The surface our binder covers is a mostly helical patch on a hemerythrin-like domain-containing protein from Rhizobiaceae. Leucines, a phenylalanine and a methionine give it a hydrophobic stretch, with polar and charged side chains alongside.

Here is the target: METTASSLTASEVRALEDKHRDLLILCLKLEELAADFDTGEIPRGIQKVAKHIEPLVAAAHTLEEQKFYPDLELHAGSCFGSLLLDQVKSEHRVDRRAARELSLTLAAVARKRCRLSLETVAHMVRGFQEAVRRHITAEQMLLQQLLNVEPETQVFPT

And here is our starting design, a helical minibinder of 84 residues: MPKKQARIEILLFTYFYQRAVAHMKKYAALGDEEAKEVLKELKEQLEIVQNVTAEEFKKLPKEFEKNFKISKKKVDKVLKRHSD

Backbone model:
């Protein structure tokens, strides 16, 4: 009769939201780089941004896999839901590979050793930040569903 | 199926299809013809899950499961070619 509540603690929710916020801040920095690349400019600070990509992605993925996804699996309620979540987990490997590739590319740009045009690098940057924003949007919507308790507000039972 | 569970599953389907579309777009742009065909099919599925209500989903959950398994098989085949 009672709705199933999330098993996430307030501290775990804050930690997840903090990791997602860190990634959104990274996305803002990446868009600034892409805009500079559009004008042919190679700004200072590329290497600083580049070195944070992989650690921030990994930190978010670790927390999601250790805390968030197990709770989602309980609320998906079926082995079908488990199959969907396994697909989401497998995307983490793809996303970490993309993060590594972008980090190496940006480091090469910073050292003026990149074989790719700045136009191509800007496309890589924007593609990556779109994937990150999509990831966070989907997970924030899922988190909202987990944290919401919807009592029956209409007809009494029977 | 509780309404909360239906909403969560719809969101998981949506997320899967959104990411699958992005992957297939990438490989289609690289010239993979199978990725181009799978992309068209995935866009159709994405539109369906984006427009389904929890009540509609609860009526035919097995149909969504069936379509997911078909889509996943096709996506996995393309991804395997590009996994190196």
């Amino acid at each position: 009769m009672e709705t199933t509540a999330s098993s996430l603690t307030a501290s775990e929710v804050r930690a997840l939201e903090d990791k997602h916020r860190d990634l959104l801040i990274l996305c803002l920095k990446l868009e600034e780089l892409a805009a500079d690349f559009d004008t042919g400019e190679i700004p200072r600070g590329i290497q600083k941004v580049a070195k944070h990509i992989e650690p921030l992605v990994a930190a978010a993925h670790t927390l999601e896999e250790q805390k968030f996804y197990p709770d989602l699996e309980l609320h998906a309620g079926s082995c079908f839901g488990s199959l969907l979540l396994d697909q989401v987990k497998s995307e983490h490997r793809v996303d970490r590979r993309a993060a590594r590739e972008l980090s190496l590319t940006l480091a090469a740009v910073a050292r003026k050793r990149c074989r790719l045009s700045l136009e191509t690098v800007a496309h890589m940057v924007r593609g990556f930040q779109e994937a990150v924003r999509r990831h966070i949007t989907a997970e924030q919507m899922l988190l909202q569903q987990l944290l919401n308790v919807e009592p029956e507000t209409q007809v009494f039972p029977t | 199926m509780p309404k909360k569970q239906a909403r969560i599953e719809i969101l998981l389907f949506t997320y899967f299809y959104q990411r699958a579309v992005a992957h297939m777009k990438k490989y289609a742009a690289l010239g993979d013809e199978e990725a181009k065909e799978v992309l068209k099919e995935l866009k159709e599925q994405l539109e369906i899950v984006q427009n389904v209500t929890a009540e509609e989903f609860k009526k035919l959950p097995k149909e969504f499961e069936k379509n997911f398994k078909i889509s996943k098989k096709k996506v996995d085949k393309v991804l395997k070619r590009h996994s190196d």

Every structure and binding verdict here comes from computation, not measurement. Each round makes one substitution in the best binder so far, which we call the reference.

## Round 1: Position 7

We begin in the binder's first helix with R to E at position 7, where the arginine rests against target Q145. The binder bearing this substitution is predicted to perform like the reference, so we keep arginine. Glutamate still meets Q145, suggesting that this contact does not depend on charge.

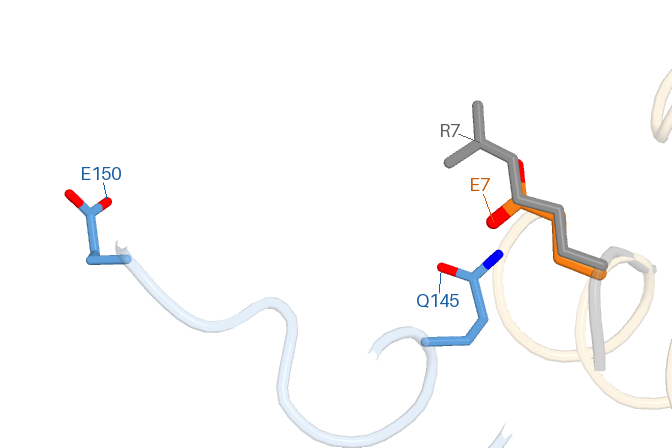
R to E at position 7 near target Q145 and E150, with the old side chain gray, the new one orange and target residues blue. Each close-up shows one of several predicted models, with close polar atoms joined by dashes; a bond that most other predictions lack is treated as absent in the text.

## Round 2: Position 8

Next comes I to V at position 8. The isoleucine only grazes target L72, H75, L142, Q145 and L146. The bottom line is poorer predicted binding, and isoleucine stays. Valine settles against target A76 and Q145, but the binder shifts: its F16 reaches target L84, while its Q5 loses both packing and a backbone hydrogen bond at target A76. Isoleucine's extra carbon may help seat the helix.

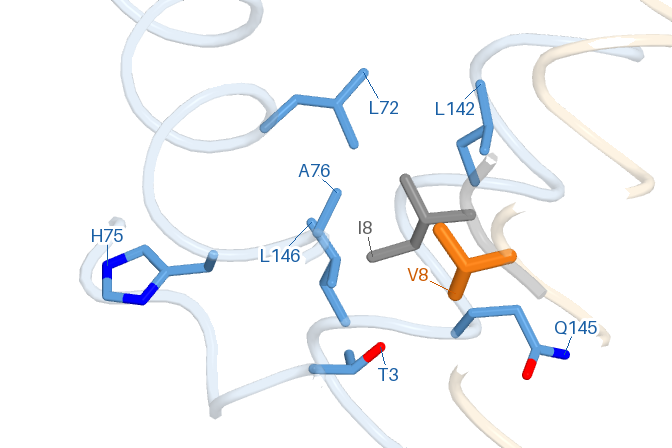
I to V at position 8, with target residues including L72, A76 and Q145.

## Round 3: Position 11

Now take L to N at position 11, where leucine lies against target M141 and L142. Predicted affinity goes down, so we keep leucine. Asparagine holds on to L142 but loses M141, probably because a polar amide is a poor partner for these greasy side chains.

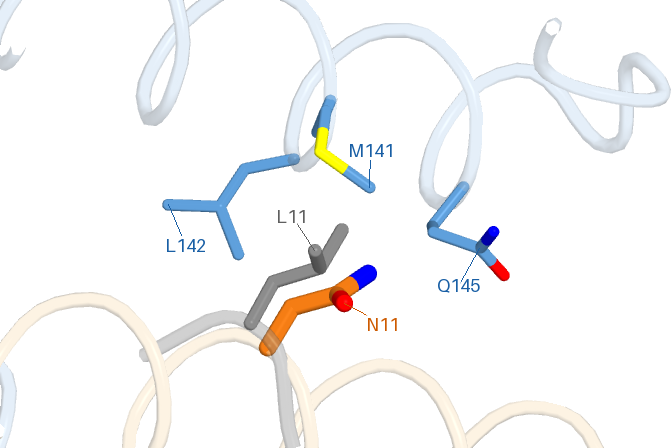
L to N at position 11, beside target M141, L142 and Q145.

## Round 4: Position 19

Farther along the first helix, we try R to T at position 19. Arginine leans on target E91 and forms salt bridges with E91 and D95. The model expects binding to rise sharply, and this becomes the reference.

Threonine still touches E91, without the salt bridges, and binder F68 and K72 now reach target Q87. Perhaps the shorter side chain lets the fourth helix settle against the target. Salt bridges can also be worth less than they look, since charges must shed water to pair.

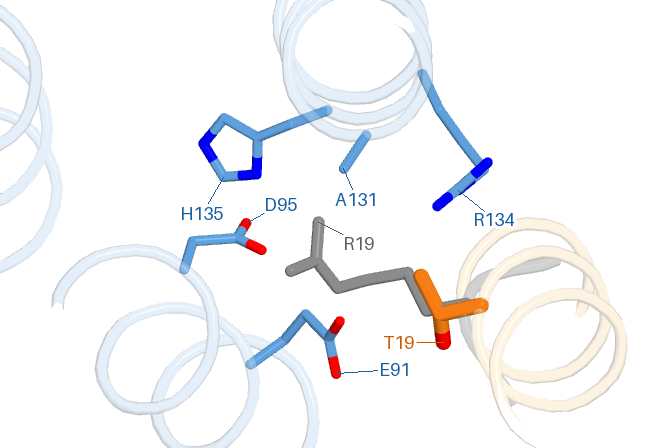
R to T at position 19, with target residues including E91, D95 and R134.

## Round 5: Position 11

Here we put L to P at position 11, replacing the leucine that meets target M141 and L142. The substitution greatly reduces predicted affinity and is dropped. Proline touches the same residues, but binder K4 loses its hydrogen bond to the backbone of target L146. Proline has no amide hydrogen to donate, so it probably distorts the helix.

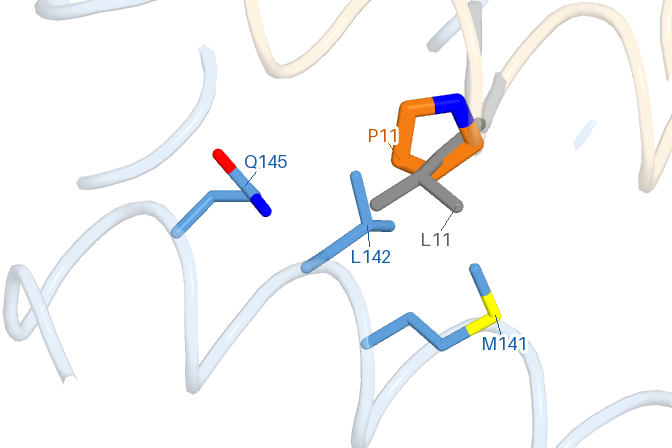
L to P at position 11, beside target M141, L142 and Q145.

## Round 6: Position 72

Over on the fourth helix, consider K to M at position 72. Lysine lies against target Q87 and hydrogen bonds to it. The methionine variant falls far short of the reference in the prediction, so lysine stays.

Methionine keeps the packing but not the hydrogen bond. Binder F68 also loses Q87, although binder R7 gains a salt bridge to target E150. Lysine's polar tip seems to help secure this helix.

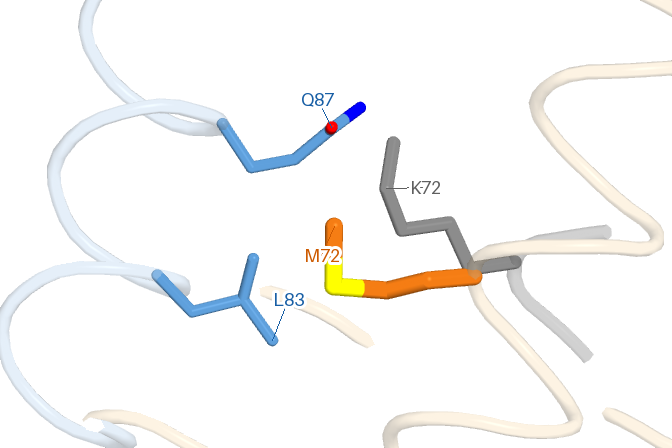
K to M at position 72, near target L83 and Q87.

## Round 7: Position 7

Back on the first helix, we try R to K at position 7, where arginine contacts target Q145. The upshot is essentially unchanged predicted binding, and the reference stands. Lysine touches Q145 just as arginine and glutamate do, so any fairly long polar side chain may serve.

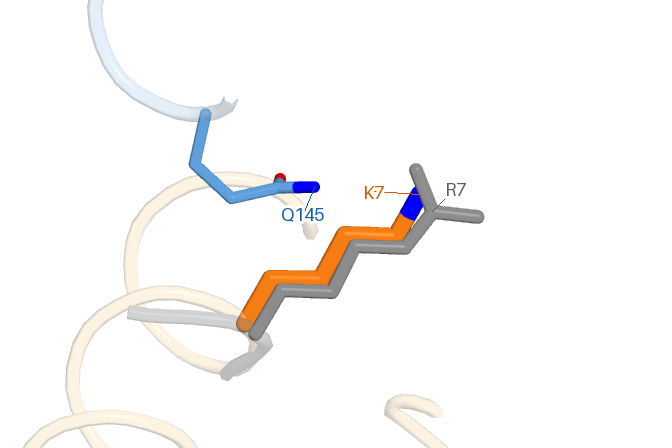
R to K at position 7, beside target Q145.

## Round 8: Position 9

Our next substitution is E to L at position 9, where glutamate hydrogen bonds to target S78. Computed affinity moves up, and we carry leucine forward. It only brushes target A76, G81 and L84, so contacts alone hardly explain the gain. Leucine may suit this largely nonpolar neighborhood better than a charge does, while supporting the helix.

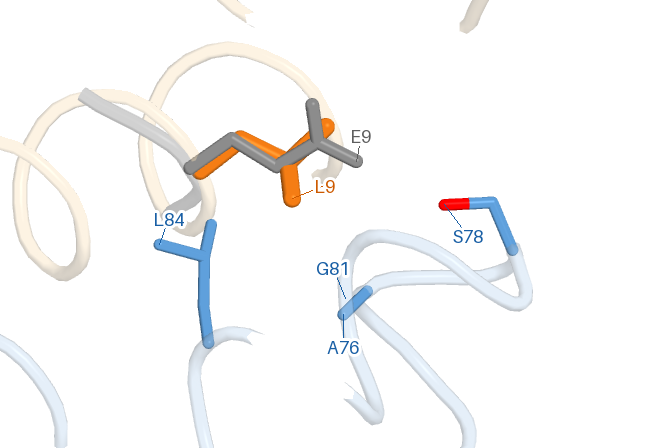
E to L at position 9, with target A76, S78, G81 and L84.

## Round 9: Position 43

On the second helix we have K to Q at position 43, a lysine with no lasting target contact. The model expects binding to hold, and we keep the reference. Glutamine makes no lasting contact either, which probably explains the indifference.

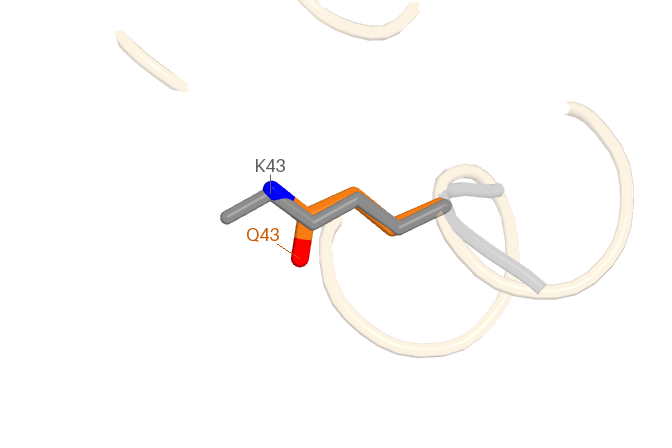
K to Q at position 43, with no target residue close enough to draw.

## Round 10: Position 23

Now we try H to K at position 23, in the first helix, where histidine hydrogen bonds to target E91. The substitution is neutral for predicted affinity, so histidine remains. Lysine forms a salt bridge with E91. Binder I8 and Y15 pick up target L142 and E91 respectively, while binder L12 loses target L85. These exchanges appear to balance.

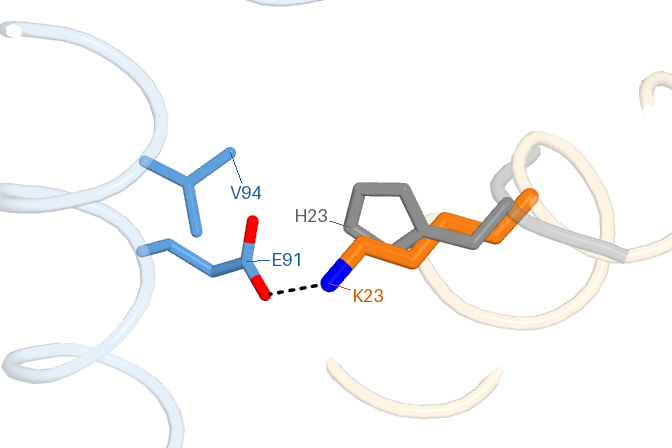
H to K at position 23, near target E91 and V94.

## Round 11: Position 13

Consider F to A at position 13, where the ring presses against target F80 and L84. The binder bearing alanine is predicted to outperform the reference and takes its place. Alanine keeps only L84, but binder F57 and F64, from the third and fourth helices, now meet target F80. Removing one ring apparently makes room for others.

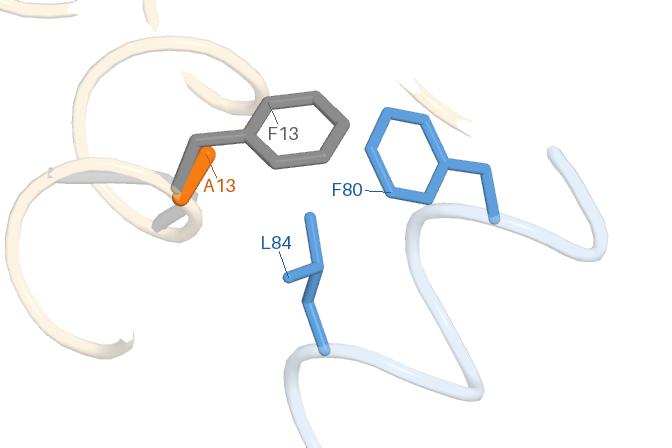
F to A at position 13, beside target F80 and L84.

## Round 12: Position 23

In this new background we repeat H to K at position 23. Histidine both touches target E91 and hydrogen bonds to it. The bottom line is no real change in modelled binding, so we keep histidine.

Lysine again forms the salt bridge, and binder L12 again loses target L85. Binder Q5, R7 and T19 gain contacts with target G77, E150 and R134 respectively, a reminder that added contacts need not improve a prediction.

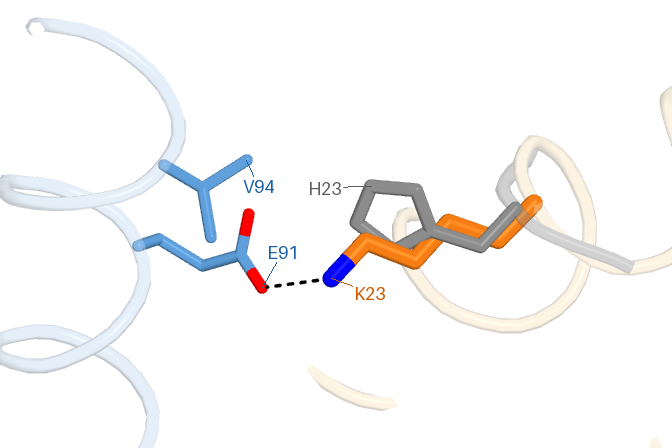
H to K at position 23, with target E91 and V94.

## Round 13: Position 12

Next is L to I at position 12, where leucine nestles among target L84, L85 and L142. Predicted affinity drops steeply, and leucine stays.

Isoleucine keeps those neighbors, but binder K4 loses its hydrogen bond to the backbone of target T4, and binder Y15 and Q18 lose target R134. Branching close to the backbone may nudge the helix, with effects in both directions along it.

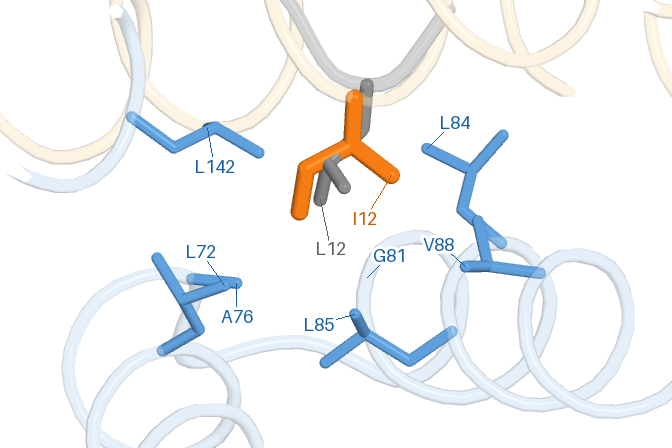
L to I at position 12, among target residues including L84, L85 and L142.

## Round 14: Position 9

We turn to L to G at position 9. In the current reference, this leucine rests on target F80. The model expects binding to fall, so we retain leucine. Glycine only skims target L84, although binder Q5 gains target G77. The likely costs are lost hydrophobic contact and a more flexible helix.

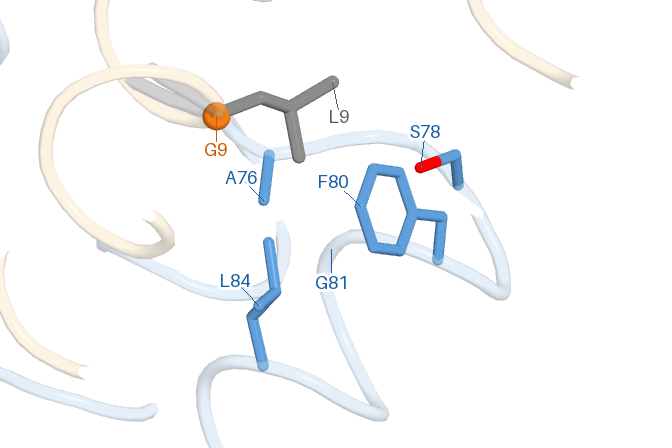
L to G at position 9, with target residues including F80, G81 and L84.

## Round 15: Position 11

Now comes L to F at position 11, the leucine facing target M141 and L142. This substitution leaves predicted affinity about where it is, and the reference stands. Phenylalanine keeps both partners and adds target Q145. Set beside asparagine and proline, it suggests that hydrophobicity and helix compatibility matter more here than exact size.

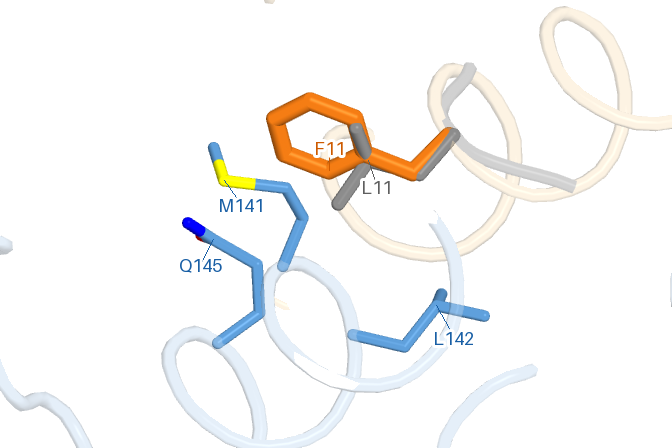
L to F at position 11, beside target M141, L142 and Q145.

## Round 16: Position 2

In the binder's opening loop we try P to M at position 2, where proline has no persistent target contact. The variant is predicted to perform like the reference, so proline stays. Methionine finds no stable partner either, so this position probably contributes little.

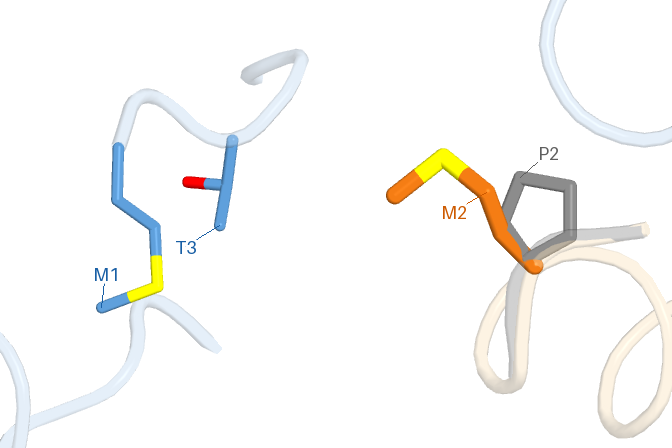
P to M at position 2, near target M1 and T3.

## What the predictions favor

The best design overall comes from round 11 and carries R to T at position 19, E to L at position 9 and F to A at position 13. Its interface is modelled with confidence, and its predicted binding is far better than the start's.

Here is its sequence: MPKKQARILILLATYFYQTAVAHMKKYAALGDEEAKEVLKELKEQLEIVQNVTAEEFKKLPKEFEKNFKISKKKVDKVLKRHSD

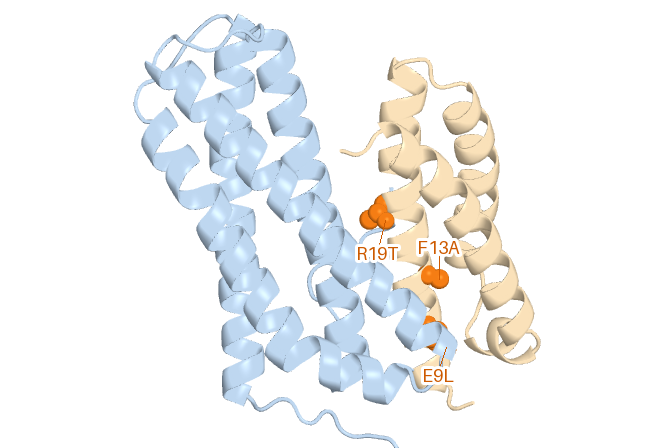
The whole final complex, with the target pale blue, the binder pale orange and side chains that differ from the start as orange spheres.

So what does this target want? The predictions favor a hydrophobic face on the binder's first helix: isoleucine at 8 against target L72, H75 and A76, leucine at 9 against F80, leucine or phenylalanine at 11 against M141 and L142, and leucine at 12 among L84, L85 and L142. Binder K4, Q5, Y15 and F16 also line the interface, though no round varies them.

They also favor small side chains at 13 and 19, apparently so that binder F57 and F64 can reach target F80, and binder F68 and K72 can reach target Q87. Position 72 prefers hydrogen-bonding lysine to methionine. Histidine or lysine at 23 can partner target E91, and position 7 accepts either charge.

Finally, the predictions argue against the bulky originals at 13 and 19, valine at 8, glutamate or glycine at 9, asparagine or proline at 11, and even the modest change to isoleucine at 12.